Side-chain edits to a nanobody against a BLUF domain-containing protein

The nanobody covered a surface of the BLUF domain-containing protein formed by one face of a helix, neighbouring strands and short loops. This surface mixed exposed hydrophobic side chains with charged groups and accessible backbone. All structures and binding changes reported here were predicted by computation, not observed in experiments.

Target sequence: MLIRLTYASRATNGVSSQLIRDILDSSQRNNPAKGLTGMLCCNAEIFLQVLEGPRAAVNELYTRLADDHRHKDLTILDYAEISARRYANWSMGWAGAKQSNRELFLKYSCSDRFDPFSMHAEQIRGLLLELEDNVSAIKPPLID

Starting nanobody: EVQLVESGGGLVQAGGSLRLSCVASGITVKDGELAWYRQPPGNERDWVATIFYRFTDYADSVKGRFTVSRDNAKNTLYLQMNSLEPEDTATYYCWDDDNKIWGQGTLVTVSS

Structure prediction before any mutation:
């Protein structure tokens, strides 16, 4: 049984680049063995995360995330049985929620700020699809 | 103490290419979330591209034409701009999101 879980949380001490790198490294290391895929979207204060995989594996990971001291106020925004993964190629993908996305935030919510706690599941899905649209895995950088 | 210095701007004809550089000091480009922004004449500063971890991200208006990259040995961020259009005319700025620092900017002018 494949499920998709979407949740939001608040960083306990803010979101740094190092914290995001630590999360991505851990997810990319651990997720393949459990059949987990997903997407992480965040700004300086708020995490929005999508997890896909076997029901037991997703539920178990969410339980561990609830005990993680690096975030608080965990709120499940959507939980669904799915027929196909959206993030099959991503042990954990990333999409930044930037101030330059103000018009996009206003398109899907009542505010021009990133605030998934005030959004419905359909709005979250639309927002994530647009935030992800232009994100790619890095090719080797152009040097010199 | 943290400084970002852009270079490589200039005048180029439509359809042309240009590579901008942003040399960093006081930080390491390898570990940072770094971005390019641009400010067209008389307008607000718009996001162009971001590089972070194993990912790059682009504004819709430049996707497929612009490429952000870094050279860790030179501590430099690059923006390769291809198929330039007059609408790409702007002052381009390097941005360090971790330290909230802007560079001085480099002017790009695309003639028709």
């Amino acid at each position: 049984m494949l499920i998709r879980l979407t949740y939001a949380s608040r960083a306990t001490n803010g979101v740094s680049s190092q914290l995001i790198r630590d999360i991505l490294d851990s997810s990319q290391r651990n997720n393949p063995a459990k059949g987990l895929t997903g997407m992480l979207c965040c700004n300086a204060e708020i995490f929005l995360q999508v997890l896909e995989g076997p029901r037991a594996a997703v539920n178990e990971l969410y339980t561990r995330l609830a005990d993680d001291h690096r975030h608080k106020d965990l709120t499940i925004l959507d939980y669904a049985e799915i027929s196909a993964r959206r993030y099959a190629n991503w042990s954990m993908g990333w999409a930044g929620a930037k101030q330059s996305n103000r018009e996009l935030f206003l398109k899907y919510s009542c505010s021009d700020r990133f605030d998934p706690f005030s959004m419905h599941a359909e709005q979250i899905r639309g927002l994530l699809l647009e935030l992800e649209d232009n994100v790619s895995a890095i090719k080797p950088p152009l040097i010199d | 103490e943290v400084q970002l210095v852009e270079s490589g701007g200039g005048l180029v004809q439509a359809g042309g290419s240009l590579r901008l550089s942003c040399v960093a000091s006081g930080i390491t480009v390898k570990d940072g979330e770094l971005a390019w922004y641009r400010q067209p004449p008389g307008n607000e500063r718009d996001w162009v591209a971001t590089i972070f971890y194993r990912f790059t991200d682009y504004a819709d208006s430049v996707k497929g034409r612009f490429t952000v990259s870094r050279d860790n040995a030179k501590n430099t961020l690059y923006l390769q701009m291809n198929s330039l259009e007059p609408e790409d005319t702007a002052t381009y700025y390097c941005w360090d999101d971790d330290n909230k620092i802007w560079g001085q900017g480099t002017l790009v002018t695309v003639s028709s």

Residues were numbered sequentially along each chain, not by an antibody scheme. The starting binder made most of its contacts through CDR2. Each design was built on the best one so far, the incumbent, and compared with it.

The first design edited the binder's CDR2, with asparagine in place of Tyr53, valine in place of Thr56 and methionine in place of Asp57. With these in place, predicted binding fell sharply. Tyr53 had lain against target Arg21, Leu24 and Asp25, hydrogen bonding to the last, and Asp57 had formed a salt bridge with target Lys98. No reliable pose emerged, but losing both the ring and the charge was a plausible cause.

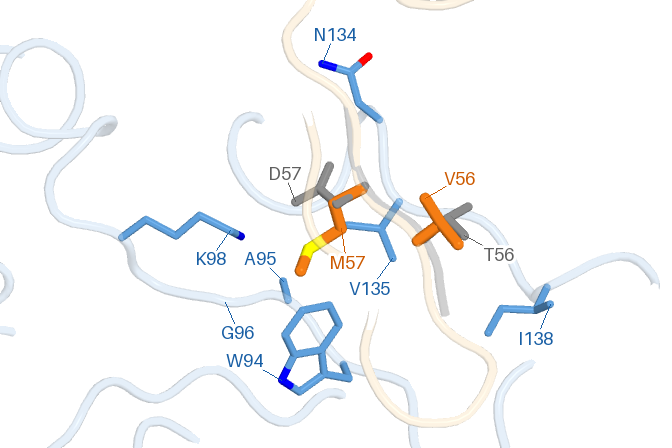
Methionine at 57 and valine at 56, overlaid on the earlier pose near target Trp94, Lys98 and Ile138, with old side chains gray, new ones orange and target residues blue. Throughout, dashed lines are the polar contacts of just the one model drawn; the text follows the consensus of the predictions, so the two can differ.

The next design had leucine in place of Glu33 in CDR1 and glutamate in place of Asp97 in CDR3. Per the model, the pair probably impaired recognition of the target. Glu33 had only grazed target Ser17 and Trp94, and Asp97 had no steady partner. The complex was not placed confidently, and these marginal contacts did not explain the loss.

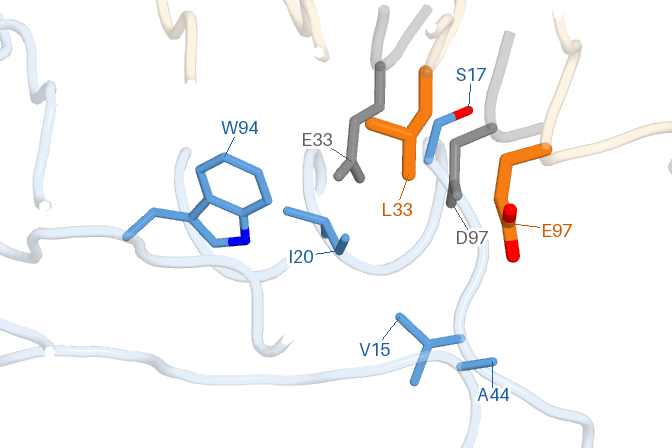
Leucine at 33 and glutamate at 97, with target Ser17, Ile20 and Trp94.

Given glutamate in place of both Lys30 in CDR1 and Thr56 in CDR2, the binder was expected to bind the target worse. Lys30 had made no lasting contact, while Thr56 had packed on target Ile138 and shared a backbone hydrogen bond with Ser136. Glutamate could in principle keep that bond, and with the new pose uncertain, the cause remained unclear.

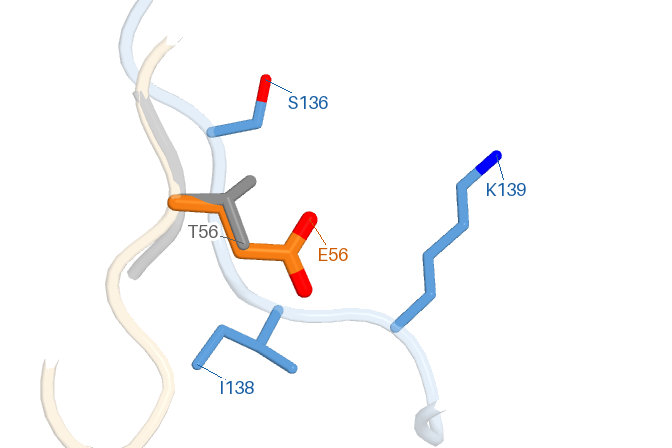
Glutamate at 56, overlaid on the earlier pose beside target Ser136, Ile138 and Lys139.

A CDR1 change to leucine in place of Asp31 and alanine in place of Gly32 hurt predicted binding. Asp31 had formed a backbone hydrogen bond with target Arg21, which Gly32 barely reached. The model gave no dependable pose to show whether that bond survived, so the starting binder remained the incumbent.

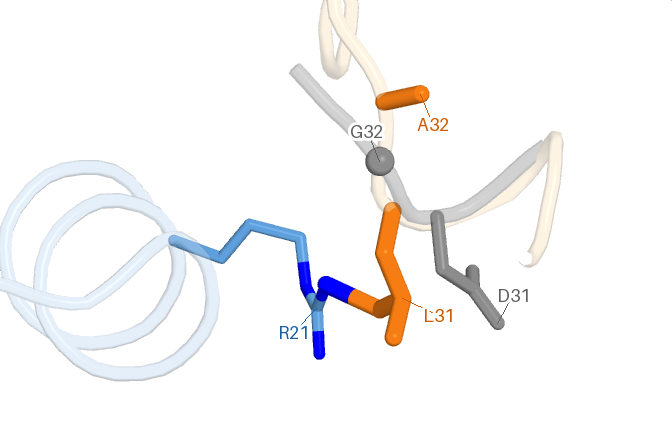
Leucine at 31 and alanine at 32, with target Arg21.

Another design spanned all three CDRs, with methionine in place of Asp31, aspartate in place of Ile51 and tyrosine in place of Asp98. The modeling suggested that these edits greatly loosened binding. Ile51 had rested on target Ile138, and Asp98 had hydrogen bonded to target Ser17. A carboxylate would suit the first contact poorly and a bulky ring might disrupt the second, although no trustworthy pose tested either idea.

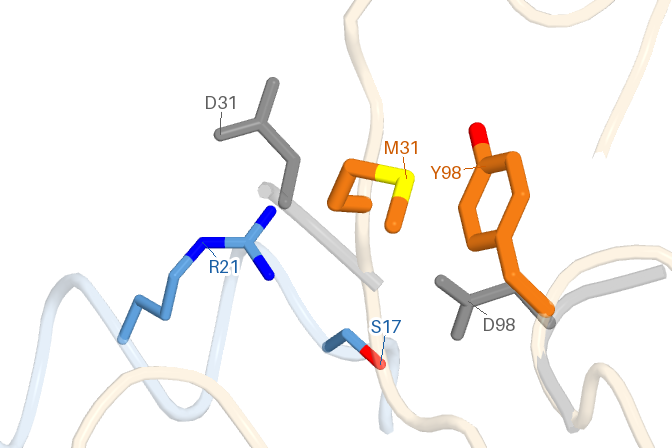
Tyrosine at 98 and methionine at 31, overlaid on the earlier pose near target Ser17 and Arg21.

The variant with leucine in place of Tyr53, glutamine in place of Thr56 and serine in place of Tyr58 was a far weaker predicted binder than the incumbent. Its position on the target was unresolved. Leucine could not reproduce the hydrogen bond from Tyr53 to target Asp25, which may have contributed. The hydrogen bonds at binder positions 56 and 58 had involved the backbone, making the effects there harder to judge.

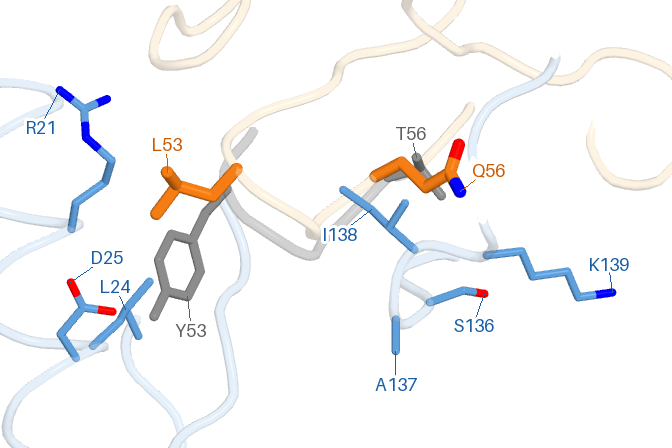
Leucine at 53 and glutamine at 56, overlaid on the earlier pose near target Leu24, Asp25 and Ile138.

With alanine in place of Gly32 and lysine in place of Arg54, predicted binding rose. Lys54 kept the backbone pairing with target Ile138 and added a hydrogen bond to Gln28 on the target helix. Ala32, like the glycine, only brushed target Arg21. The new bond offered a possible explanation, although neither edit was tested alone. This design became the incumbent.

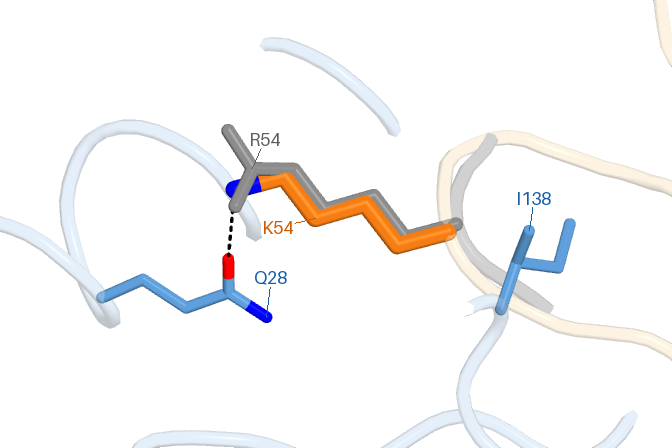
Lysine in place of Arg54, with target Gln28 and Ile138.

The following design had methionine in place of Phe52 and asparagine in place of both Tyr53 and Lys54. Per the model, these edits probably impaired recognition severely. Phe52 had nestled among target Ser17, Ile20, Arg21 and Trp94, while Tyr53 and Lys54 had both hydrogen bonded to target Gln28. No firm pose was found, consistent with the removal of adjacent rings that had covered much of the helix face.

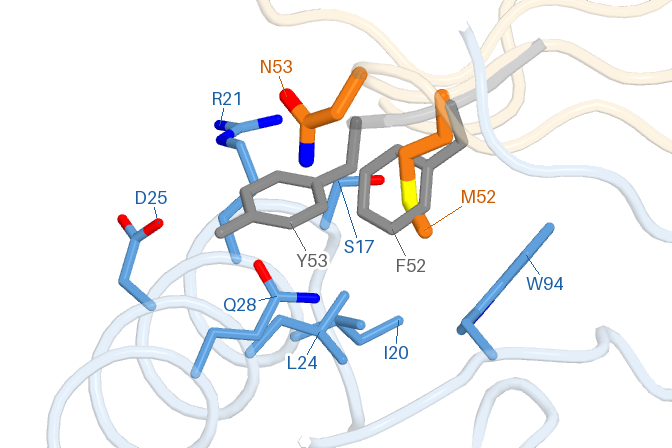
Asparagine at 53 and methionine at 52, overlaid on the earlier pose near target Ile20, Arg21, Asp25 and Trp94.

Given leucine in place of Glu33 and glutamate in place of both Thr56 and Asp57, the binder was expected to bind better. Glu57 retained the salt bridge with target Lys98 and packing on Val135, and, presumably through its extra length, also packed on Trp94 and hydrogen bonded to the Gly96 backbone. Glu56 preserved the threonine's contacts, whereas Leu33 touched target Trp94 more lightly than Glu33 had. Nearby, binder Tyr58 now paired backbone to backbone with target Asn134, and binder Asp60 lost its hydrogen bond to that residue. All three edits were carried forward, although those at 33 and 56 had earlier appeared in less favorable designs.

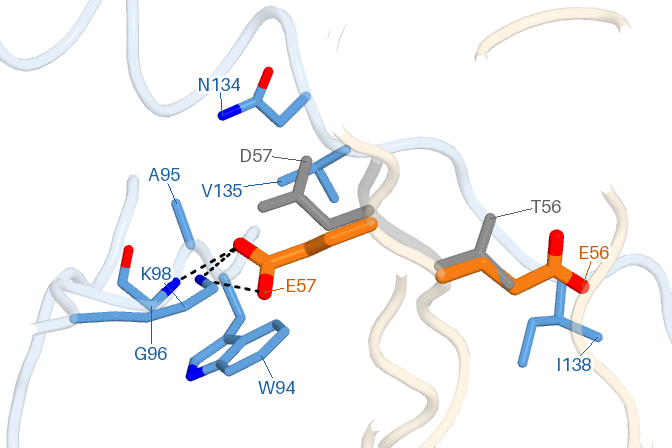
Glutamates at 57 and 56, with target Trp94, Gly96, Lys98, Val135 and Ile138.

A CDR1 change to glutamate in place of Lys30 and leucine in place of Asp31 greatly helped predicted binding. In the incumbent, Asp31 had only skimmed target Ser17 and Arg21. Leu31 restored the backbone hydrogen bond to Arg21 and packed against it, plausibly using the arginine's aliphatic stem. Position 30 still had no steady contact. Both edits had been part of weaker designs on the starting sequence, so their value appeared to depend on the surrounding residues. This design became the incumbent.

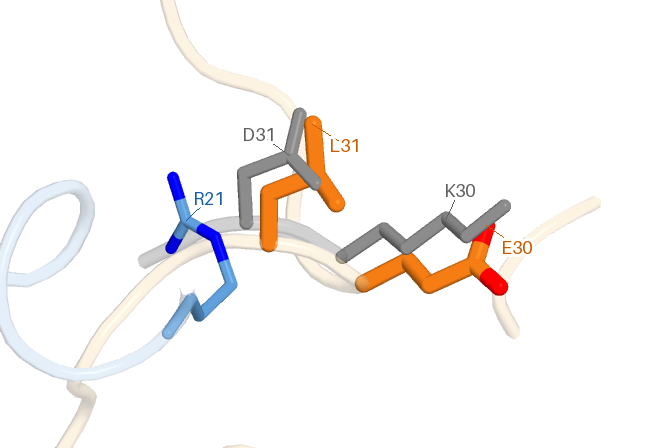
Leucine at 31 and glutamate at 30, with target Arg21.

The modeling suggested that histidine in place of Phe52, together with leucine in place of Lys54, loosened binding markedly. The binder could not be positioned with confidence. Histidine is smaller and more polar than phenylalanine and may have suited the patch around target Ile20 and Trp94 poorly. In this incumbent, Lys54 had contributed only its backbone pairing with target Ile138.

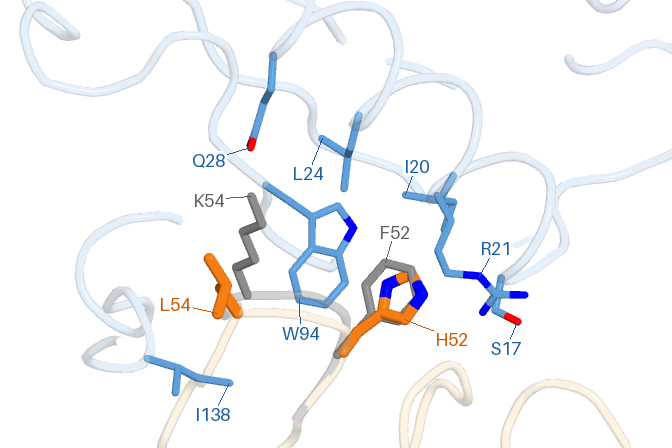
Histidine at 52 and leucine at 54, overlaid on the earlier pose near target Ile20, Trp94 and Ile138.

The variant with histidine in place of Tyr53 and phenylalanine in place of Glu57 was a much weaker predicted binder. Tyr53 had hydrogen bonded to both the side chain and backbone of target Asp25, a reach that histidine might not match. Phenylalanine could not replace the salt bridge to target Lys98. Both explanations remained inferences, since the pose was uncertain.

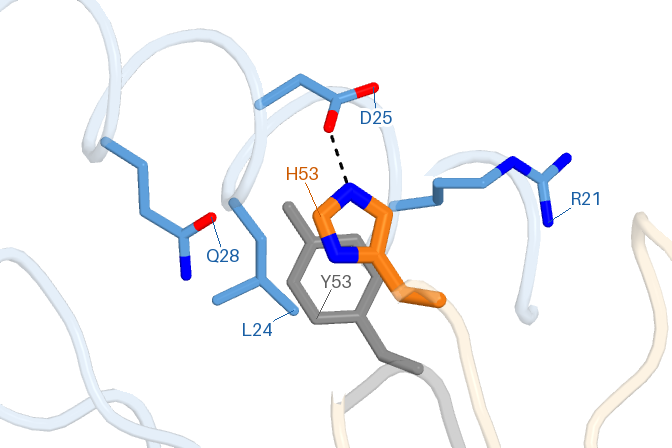
Histidine in place of Tyr53, with target Arg21, Leu24, Asp25 and Gln28.

With tryptophan in place of Tyr53 and histidine in place of Glu57, predicted binding fell steeply. Trp53 kept the helix packing and a hydrogen bond to target Asp25, but not the bond to its backbone. His57 packed on target Trp94, Ala95 and Val135 and hydrogen bonded to the Trp94 backbone, but lost the Lys98 salt bridge and the Gly96 bond. Binder Ile51 and Glu56 also came off target Ile138. The new packing apparently did not offset these losses.

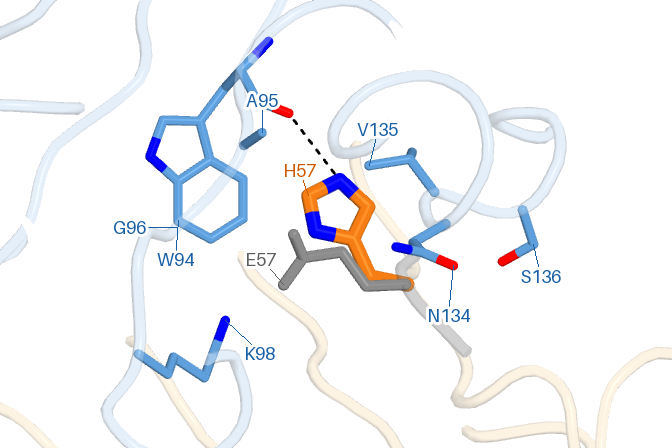
Histidine in place of Glu57, with target Trp94, Ala95, Gly96, Lys98 and Val135.

Given tryptophan in place of Phe55 and isoleucine in place of Tyr58, the binder was expected to bind far worse. Phe55 had fitted among target Trp90, Gly93, Trp94 and Val135. Trp55 instead lay on target Leu24 in a shifted pose, suggesting that the larger ring did not fit the original site. Ile58 lost the backbone pairing with target Asn134, and binder Leu31 traded its hydrogen bond to target Arg21 for one to Ser17.

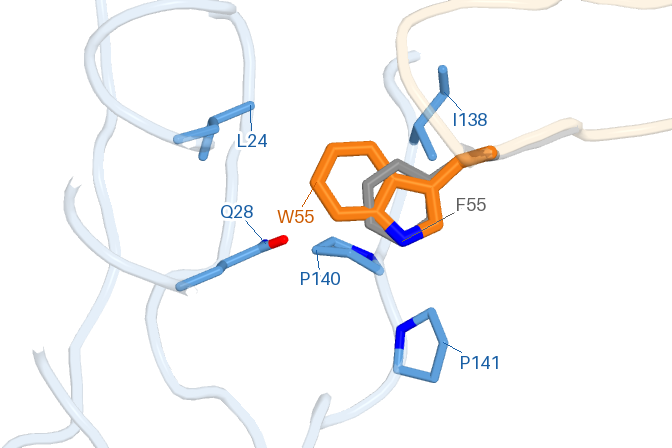
Tryptophan in place of Phe55, with the old binder overlaid on the new pose near target Leu24, Gln28 and Ile138.

A change to phenylalanine in place of Leu31 and aspartate in place of Glu56 badly hurt predicted binding. Phe31 kept the leucine's contacts with target Arg21. Asp56 still packed on target Ile138 but lost the backbone hydrogen bond to Ser136. Aspartate tends to disfavor extended strands and may have disturbed this pairing, although the edits were not separated.

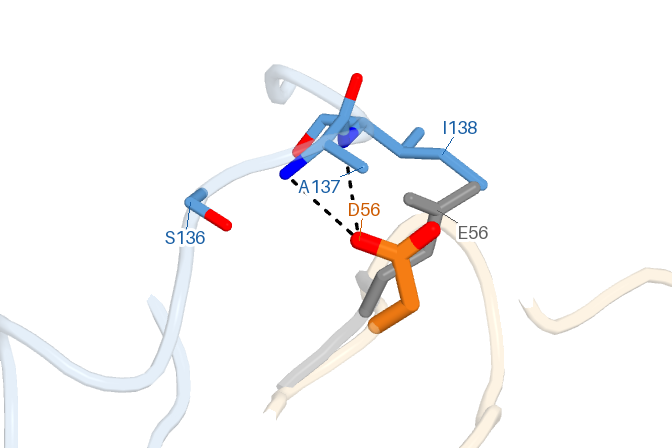
Aspartate in place of Glu56, with target Ser136, Ala137 and Ile138.

The best design overall carried Glu30, Leu31, Ala32, Leu33, Lys54, Glu56 and Glu57. It was predicted to bind far better than the starting nanobody, with a confidently modeled interface.

Final nanobody: EVQLVESGGGLVQAGGSLRLSCVASGITVELALLAWYRQPPGNERDWVATIFYKFEEYADSVKGRFTVSRDNAKNTLYLQMNSLEPEDTATYYCWDDDNKIWGQGTLVTVSS

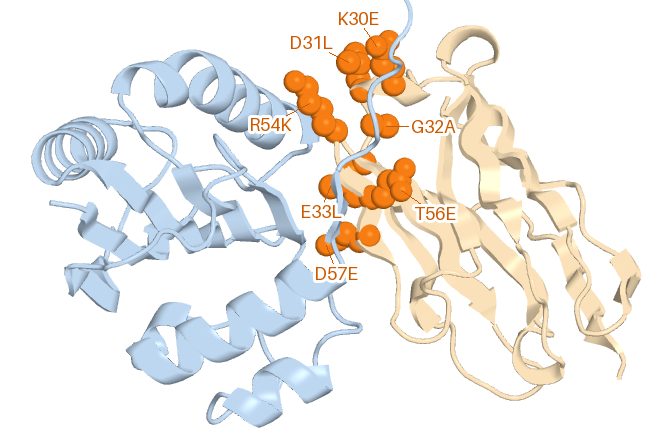
The whole final complex, with the target pale blue, the binder pale orange and side chains that differ from the start as orange spheres.

The predictions favored an interface carried by the binder's CDR2: phenylalanine at 52 against target Ile20 and Trp94, tyrosine at 53 along the helix at Asp25, and phenylalanine at 55 between Trp90, Trp94 and Val135. They also favored backbone pairing of binder positions 54, 56 and 58 with target Ile138, Ser136 and Asn134, with lysine, glutamate and tyrosine at those positions. Binder position 57 suited a long acidic side chain reaching target Lys98 and Gly96. At the margins, the preferred design placed Leu31 on target Arg21, Ile51 on Ile138, Lys63 against Asp133 and Asp98 at Ser17.

Because edits always came in groups, the cautions were tentative. The predictions argued against replacing the rings at binder positions 52, 53 and 55, even with other aromatics, against removing the negative charge at 57, and against aspartate at 51 or 56.